Biochemist: The target is a helix-turn-helix transcriptional regulator from Actinomycetes.

Target sequence: MLRVAAGVIGNLYTEAATLTDREFETVAEQLVDLLCMQILGDPGSPPTQLAHVESAARRYIHSHAGDPELTVARTARALGWSVRQIQLAFRAAGATPSEVIREECLQLARDRLRSPAFRRRSITDIATGSGFDSVSSFTKAFHRRFGSTPGQIRECRETVSARPSPR

Starting minibinder: DPRRIERRFRRLFEVLDAKVGRRIEERRRESGDHADDEVLRRLERLERRAEEVMRELREAFREAARR

Structural biologist: Nothing here is measured; all structures and effects on binding are a model's predictions.

Biochemist: Taking the starting binder as the template, where does a design with isoleucine in place of Leu46 and glutamate in place of Arg49 land?

Structural biologist: Below it, by prediction. Arg49 lies against target Ile39 and hydrogen-bonds to its backbone, whereas glutamate finds no lasting partner. Leu46 rests on target Leu40, which isoleucine only grazes. Either loss could be responsible.

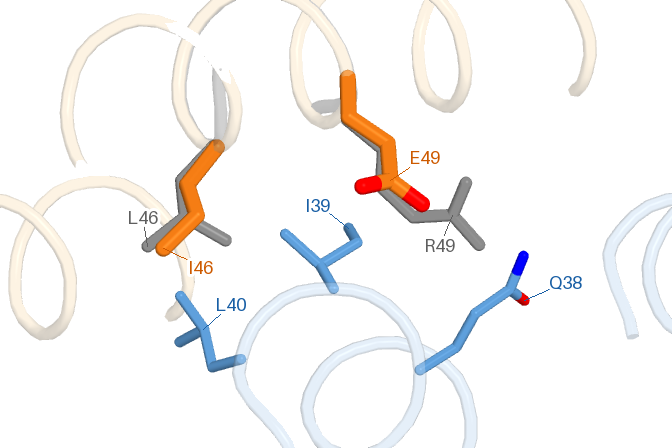
Glutamate in place of Arg49 and isoleucine in place of Leu46 near target Ile39 and Leu40, with old side chains gray, new ones orange and target residues blue. Each close-up shows one of several predicted models, with close polar atoms joined by dashes; the text counts only contacts that most of the models share.

Biochemist: Stronger, weaker or unchanged: phenylalanine in place of Arg8, lysine in place of Arg27, aspartate in place of Ala50 and leucine in place of Val53?

Structural biologist: Much weaker in the model, with no reliable placement. The template's Arg8 forms a salt bridge with target Asp21 and hydrogen-bonds to nearby backbone, which a phenyl ring cannot do. Aspartate also brings charge near the target's nonpolar Ile39, but no single substitution can be blamed.

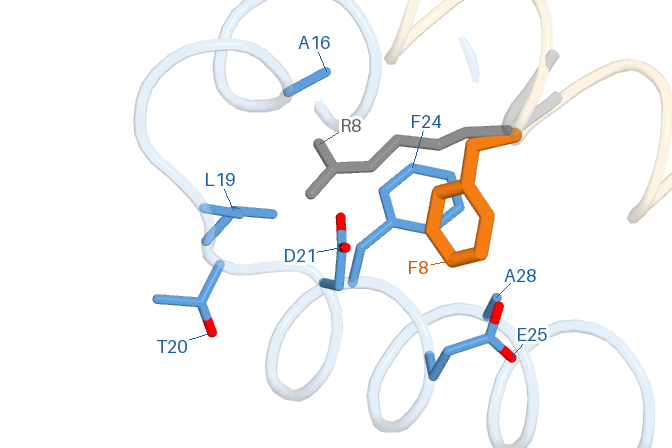
Phenylalanine in place of Arg8, near target Ala16, Asp21 and Phe24.

Biochemist: True or false: valine in place of Ile5, methionine in place of Phe9, phenylalanine in place of Arg49 and asparagine in place of Ala64 would cost binding.

Structural biologist: True; the predicted loss is large and the pose uncertain. In the template, Ile5, Phe9 and Ala64 all meet target Tyr13, and Phe9 also reaches target Ile9, Leu12 and Phe24. Reshaping that hydrophobic cluster while removing Arg49's hydrogen bond may be too much.

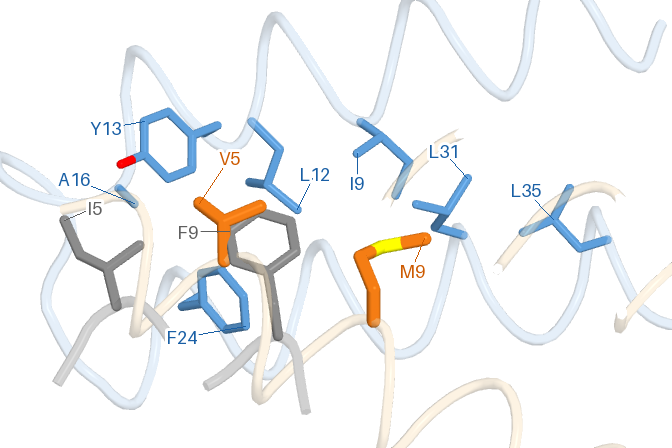
Methionine in place of Phe9 and valine in place of Ile5, near target Ile9, Tyr13 and Phe24.

Biochemist: Is tryptophan in place of the binder's Leu12 likely to hurt?

Structural biologist: Yes, badly, and the model finds no convincing pose. Leucine fits against target Phe24, Ala28 and Val32, where there is probably no room for a bulky indole.

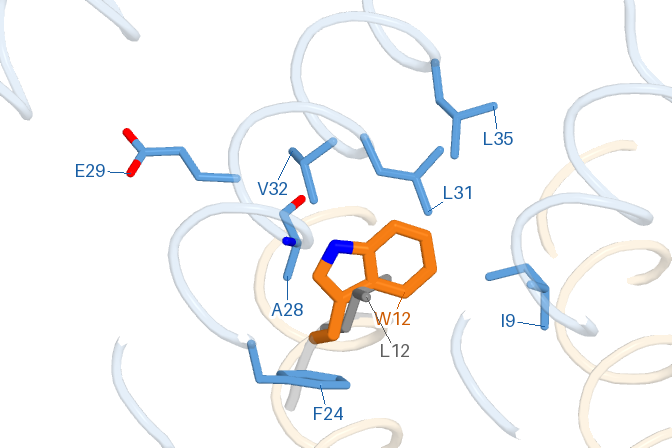
Tryptophan in place of binder Leu12, near target Phe24, Ala28 and Val32.

Biochemist: Good or bad for binding: isoleucine in place of Leu16?

Structural biologist: Bad, the model says. Both residues touch target Val32 and Leu35, but binder Leu12, Val20 and Ile24 lose target Val32, Cys36 and Leu40, respectively. Branching nearer the backbone may disturb the fit along this first helix.

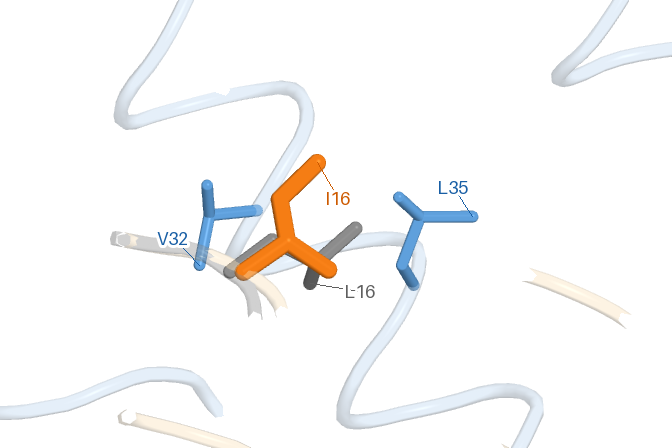
Isoleucine in place of Leu16, beside target Val32 and Leu35.

Biochemist: Where does histidine in place of Arg27 land relative to the template?

Structural biologist: It is predicted to fall below it. Arginine leans on target Leu40 and hydrogen-bonds to its backbone. Histidine holds no stable contact, presumably because it is too short.

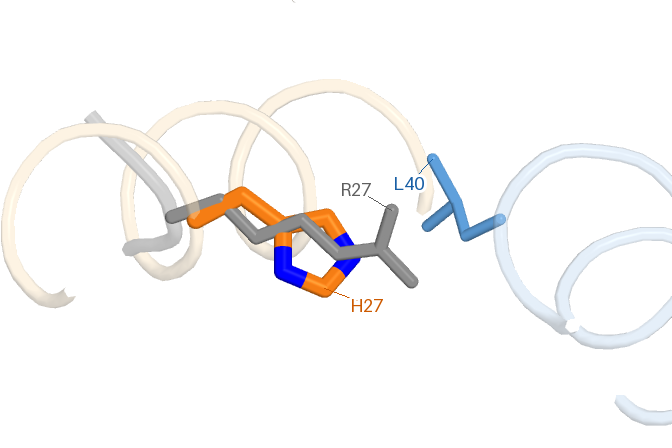
Histidine in place of Arg27, near target Leu40.

Biochemist: How would you sort phenylalanine in place of Lys19 with isoleucine in place of Ala64: stronger, weaker or unchanged?

Structural biologist: Far weaker by prediction, without a dependable pose. Lys19 pairs with target Asp33 and lies against Cys36, and phenylalanine cannot keep the salt bridge. Isoleucine might also crowd target Tyr13, where alanine fits.

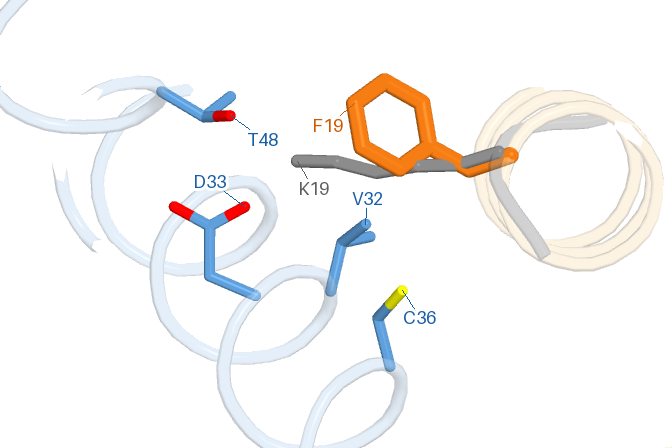
Phenylalanine in place of Lys19, near target Val32, Asp33 and Cys36.

Biochemist: True or false: isoleucine in place of Val20 would cost some binding.

Structural biologist: True, predicted binding drops. Valine touches target Cys36 and Ile39, but isoleucine keeps only Ile39, and binder Ile24 loses target Leu40. The extra carbon seems to spoil the local fit.

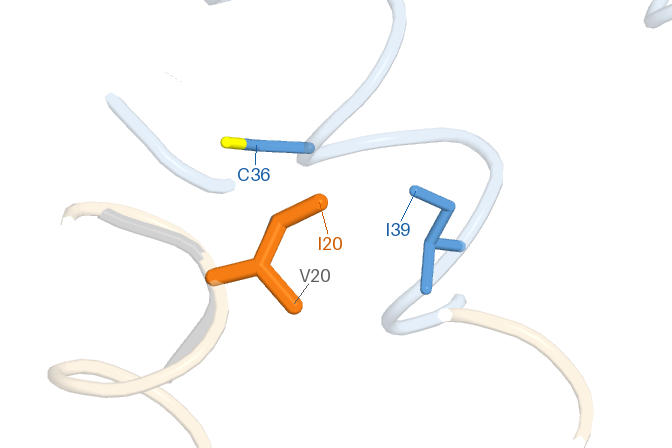
Isoleucine in place of Val20, beside target Cys36 and Ile39.

Biochemist: Is leucine in place of Arg8 likely to hurt the interaction?

Structural biologist: No, it is predicted to help, and this design becomes the template. Leucine gives up the salt bridge and hydrogen bonds but still sits against target Asp21 and Phe24. Binder Arg4, already paired with Asp21, takes over the backbone bonds to target Ala16 and Leu19. One arginine apparently satisfies this polar patch, leaving leucine to cover the aromatic ring.

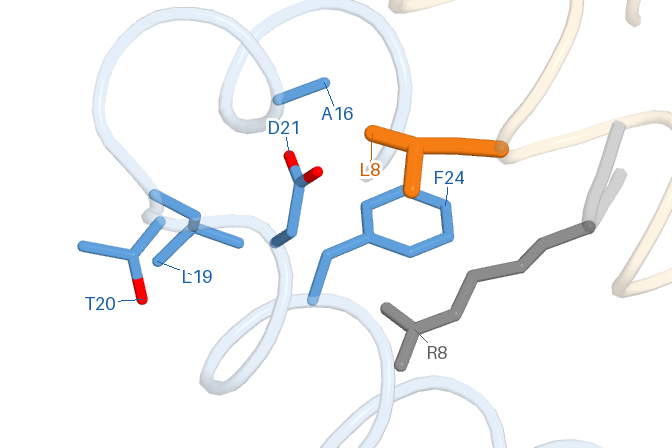
Leucine in place of Arg8, near target Ala16, Leu19, Asp21 and Phe24.

Biochemist: Good or bad: isoleucine in place of Arg27, serine in place of Asp36, tyrosine in place of Leu46 and tyrosine in place of Phe61?

Structural biologist: Good, by prediction, so all four enter the template. Tyr46 keeps leucine's contact with target Leu40 and adds a hydrogen bond to its backbone, perhaps replacing the one lost with Arg27. Ile27 has no lasting contact, Ser36 only brushes the target, and Tyr61 stays on target Tyr13.

The binder also shifts: its Arg49 and Ala50 gain contacts with target Ile39, while its first helix loses some with target Ile9, Val32 and Cys36. The credit belongs to the combination.

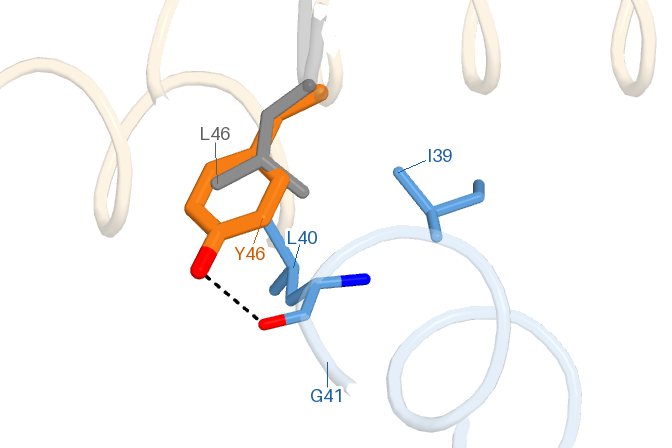
Tyrosine in place of Leu46, beside target Ile39, Leu40 and Gly41.

Biochemist: Where does leucine in place of Val20, with alanine in place of Glu38, land?

Structural biologist: Below the template in the model. Leucine adds target Cys36 and Leu40 to valine's contact with Ile39, but binder Ala50 loses Ile39. Alanine also removes Glu38's salt bridge to target Arg59 and its contact with Leu79. Those losses may outweigh the added packing.

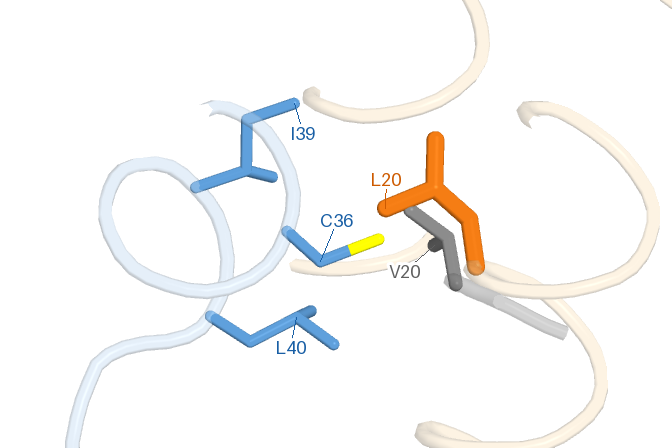
Leucine in place of Val20, near target Cys36, Ile39 and Leu40.

Biochemist: Stronger, weaker or no change: lysine in place of Arg4 and tryptophan in place of Tyr61?

Structural biologist: Predicted binding is much weaker. Lysine keeps the salt bridge to target Asp21 but drops the backbone bonds to Ala16 and Leu19, suggesting that charge alone cannot replace arginine's broad hydrogen-bonding tip. Binder Leu8 and Leu12 also lose contacts. Tryptophan still meets target Tyr13, though its bulk could share the blame.

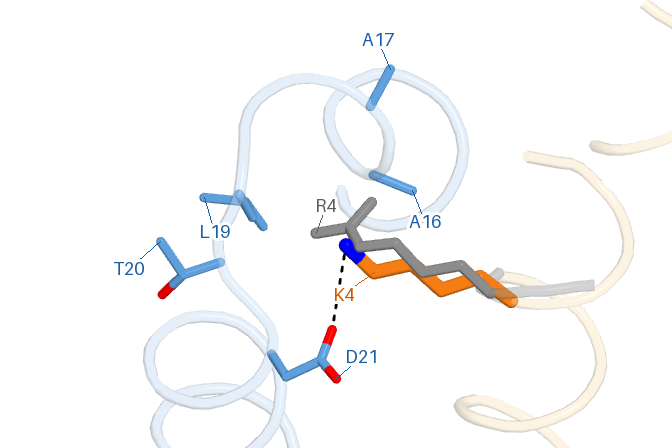
Lysine in place of Arg4, near target Ala16, Leu19 and Asp21.

Biochemist: True or false: alanine in place of Ile5, methionine in place of Arg7, phenylalanine in place of Leu8 and histidine in place of Arg23 would cost binding.

Structural biologist: True, with a large computed loss. Alanine keeps target Tyr13 but no longer reaches Ala16, and methionine forfeits Arg7's salt bridge to target Asp21. Phe8 and His23 retain their predecessors' partners, which doesn't prove them harmless.

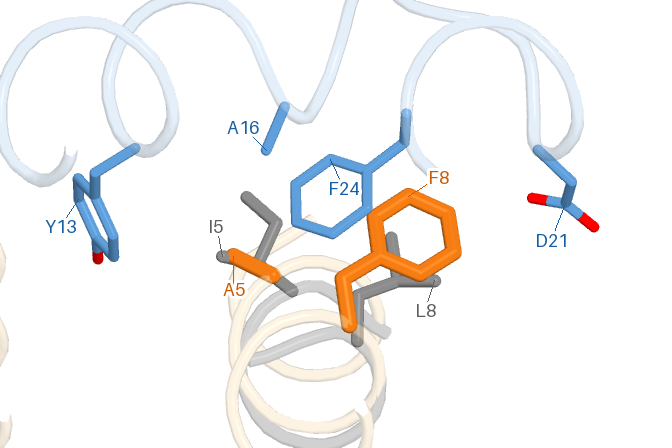
Phenylalanine in place of Leu8 and alanine in place of Ile5, near target Tyr13, Ala16, Asp21 and Phe24.

Biochemist: Would it hurt the binder to have glycine in place of Phe9, asparagine in place of Leu12, serine in place of Glu38 and glycine in place of Ala64?

Structural biologist: Yes, severely, and no trustworthy pose is predicted. These substitutions strip away nonpolar groups covering target Ile9, Tyr13, Phe24 and Val32, along with Glu38's salt bridge. Glycines may also destabilize both binder helices.

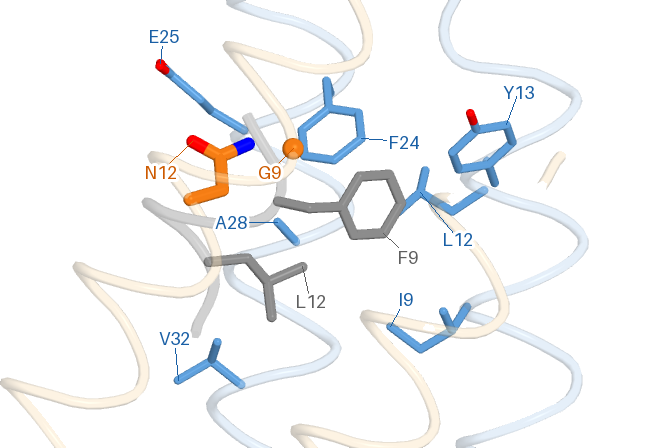
Asparagine in place of binder Leu12 and glycine in place of Phe9, near target Ile9, Tyr13, Phe24 and Val32.

Biochemist: Good or bad: valine in place of Glu56 and methionine in place of Leu57?

Structural biologist: Good in the model, and both join the template. Glutamate hardly reaches target Leu2, whereas valine settles against it. Methionine keeps leucine's contacts with target Ala5, Ile9 and Leu35 and adds Leu2 and Ala6. Binder Val53 gains target Leu35, although binder Leu12 loses target Phe24. Together, the pair probably covers this nonpolar surface more fully.

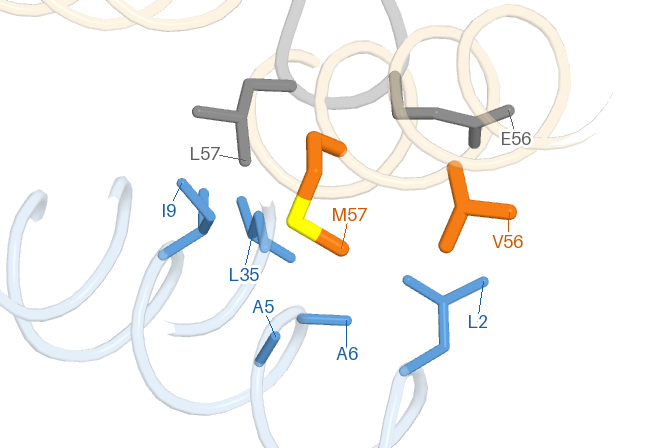
Methionine in place of Leu57 and valine in place of Glu56, near target Leu2, Ala5, Ala6, Ile9 and Leu35.

Biochemist: Where does a binder with isoleucine in place of Leu12 and valine in place of Tyr61 land?

Structural biologist: Below the template, as modelled. Isoleucine keeps target Ala28 and trades Val32 for Phe24, while valine keeps target Tyr13 and adds Ile9. These contacts don't readily explain the decline.

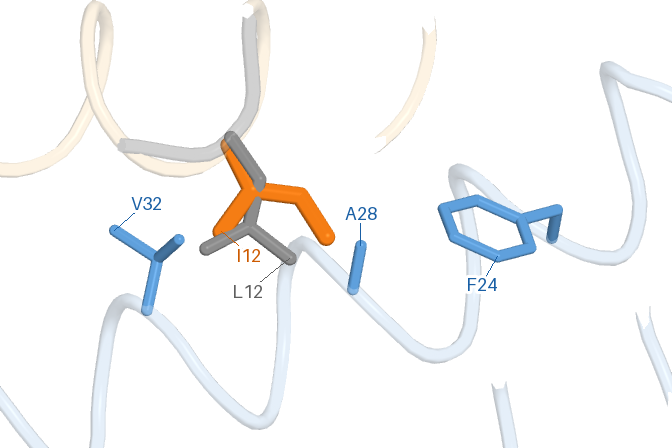
Isoleucine in place of binder Leu12, near target Phe24, Ala28 and Val32.

Biochemist: Stronger, weaker or unchanged: tyrosine in place of Phe9, methionine in place of Arg42, isoleucine in place of Arg49 and leucine in place of Ala64?

Structural biologist: Far weaker by prediction, with the placement unresolved. Isoleucine cannot supply Arg49's hydrogen bonds to the backbone of target Ile39 and Gly41. Tyrosine may bury a hydroxyl in Phe9's nonpolar site, and leucine may crowd target Tyr13. Arg42 has no regular partner to lose.

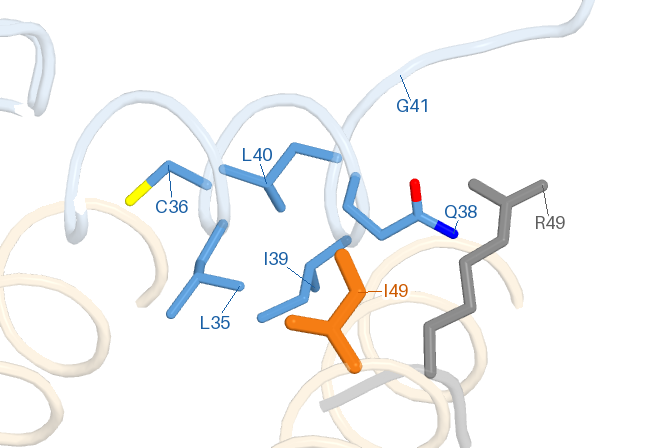
Isoleucine in place of Arg49, near target Ile39, Leu40 and Gly41.

Biochemist: True or false: leucine in place of Val53, on its own, would cost binding.

Structural biologist: True, and the predicted cost is large. Valine nestles among target Leu2, Leu35 and Ile39, whereas leucine meets Leu2 and Leu40 in a shifted pose. Despite new contacts around target Asp42 and Pro43, binder Leu16, Val20 and Arg23 lose hydrophobic partners. The longer side chain seems to lever the binder out of position.

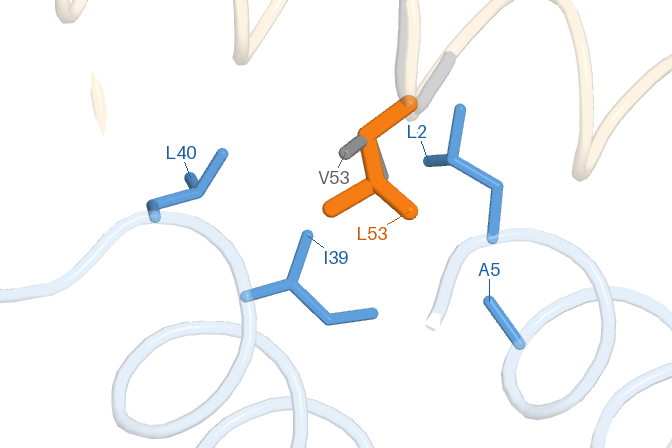
Leucine in place of Val53, near target Leu2, Ile39 and Leu40.

Biochemist: Are methionine in place of Arg4 and methionine in place of Arg42 likely to hurt?

Structural biologist: Yes, binding is expected to weaken. Met4 loses the salt bridge to target Asp21 and the backbone bonds to Ala16 and Leu19. Neither residue at binder position 42 holds a stable contact, so losing Arg4 is the likelier cause.

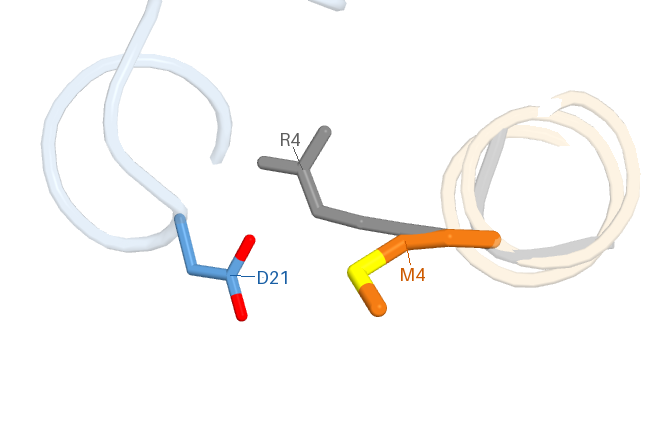
Methionine in place of Arg4, near target Asp21.

Biochemist: Which design is best overall?

Structural biologist: The one carrying Leu8, Ile27, Ser36, Tyr46, Val56, Met57 and Tyr61. It is predicted to bind far better than the starting design, with a confidently modelled interface.

Final sequence: DPRRIERLFRRLFEVLDAKVGRRIEEIRRESGDHASDEVLRRLERYERRAEEVMRVMREAYREAARR

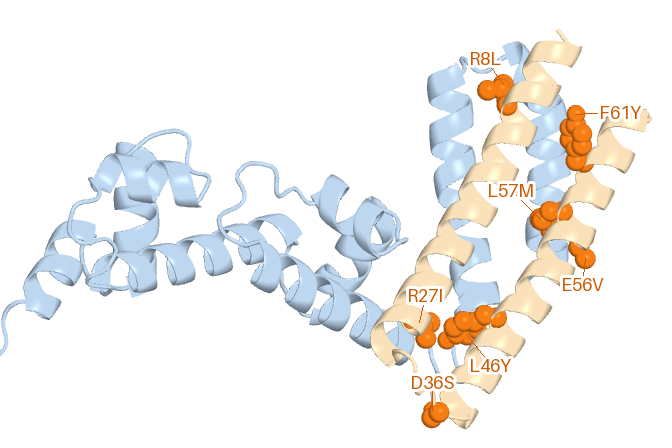
The whole final complex, with the target pale blue, the binder pale orange and side chains that differ from the start as orange spheres.

Biochemist: So what does this target want from a binder?

Structural biologist: The predictions favor a closely fitted hydrophobic face across two helices. On the first, Ile5, Leu8 and Phe9 cover the region around target Tyr13 and Phe24, while binder Leu12, Leu16 and Val20 follow the target helix from Ala28 to Ile39. On the second, compact Val53 and Val56 and flexible Met57 gather around target Leu2, while aromatic Tyr61 and small Ala64 meet target Tyr13.

At the edges, they favor side chains that reach target carboxylates and backbone: Arg4 for Asp21, Ala16 and Leu19, Lys19 for Asp33, and Tyr46 and Arg49 for the stretch from Ile39 to Gly41. With Arg4 present, binder position 8 does better as leucine than arginine.

They argue against extra bulk at binder positions 12, 20 and 53, branching near the backbone at 16, and removing an edge hydrogen bond unless another residue can take it over.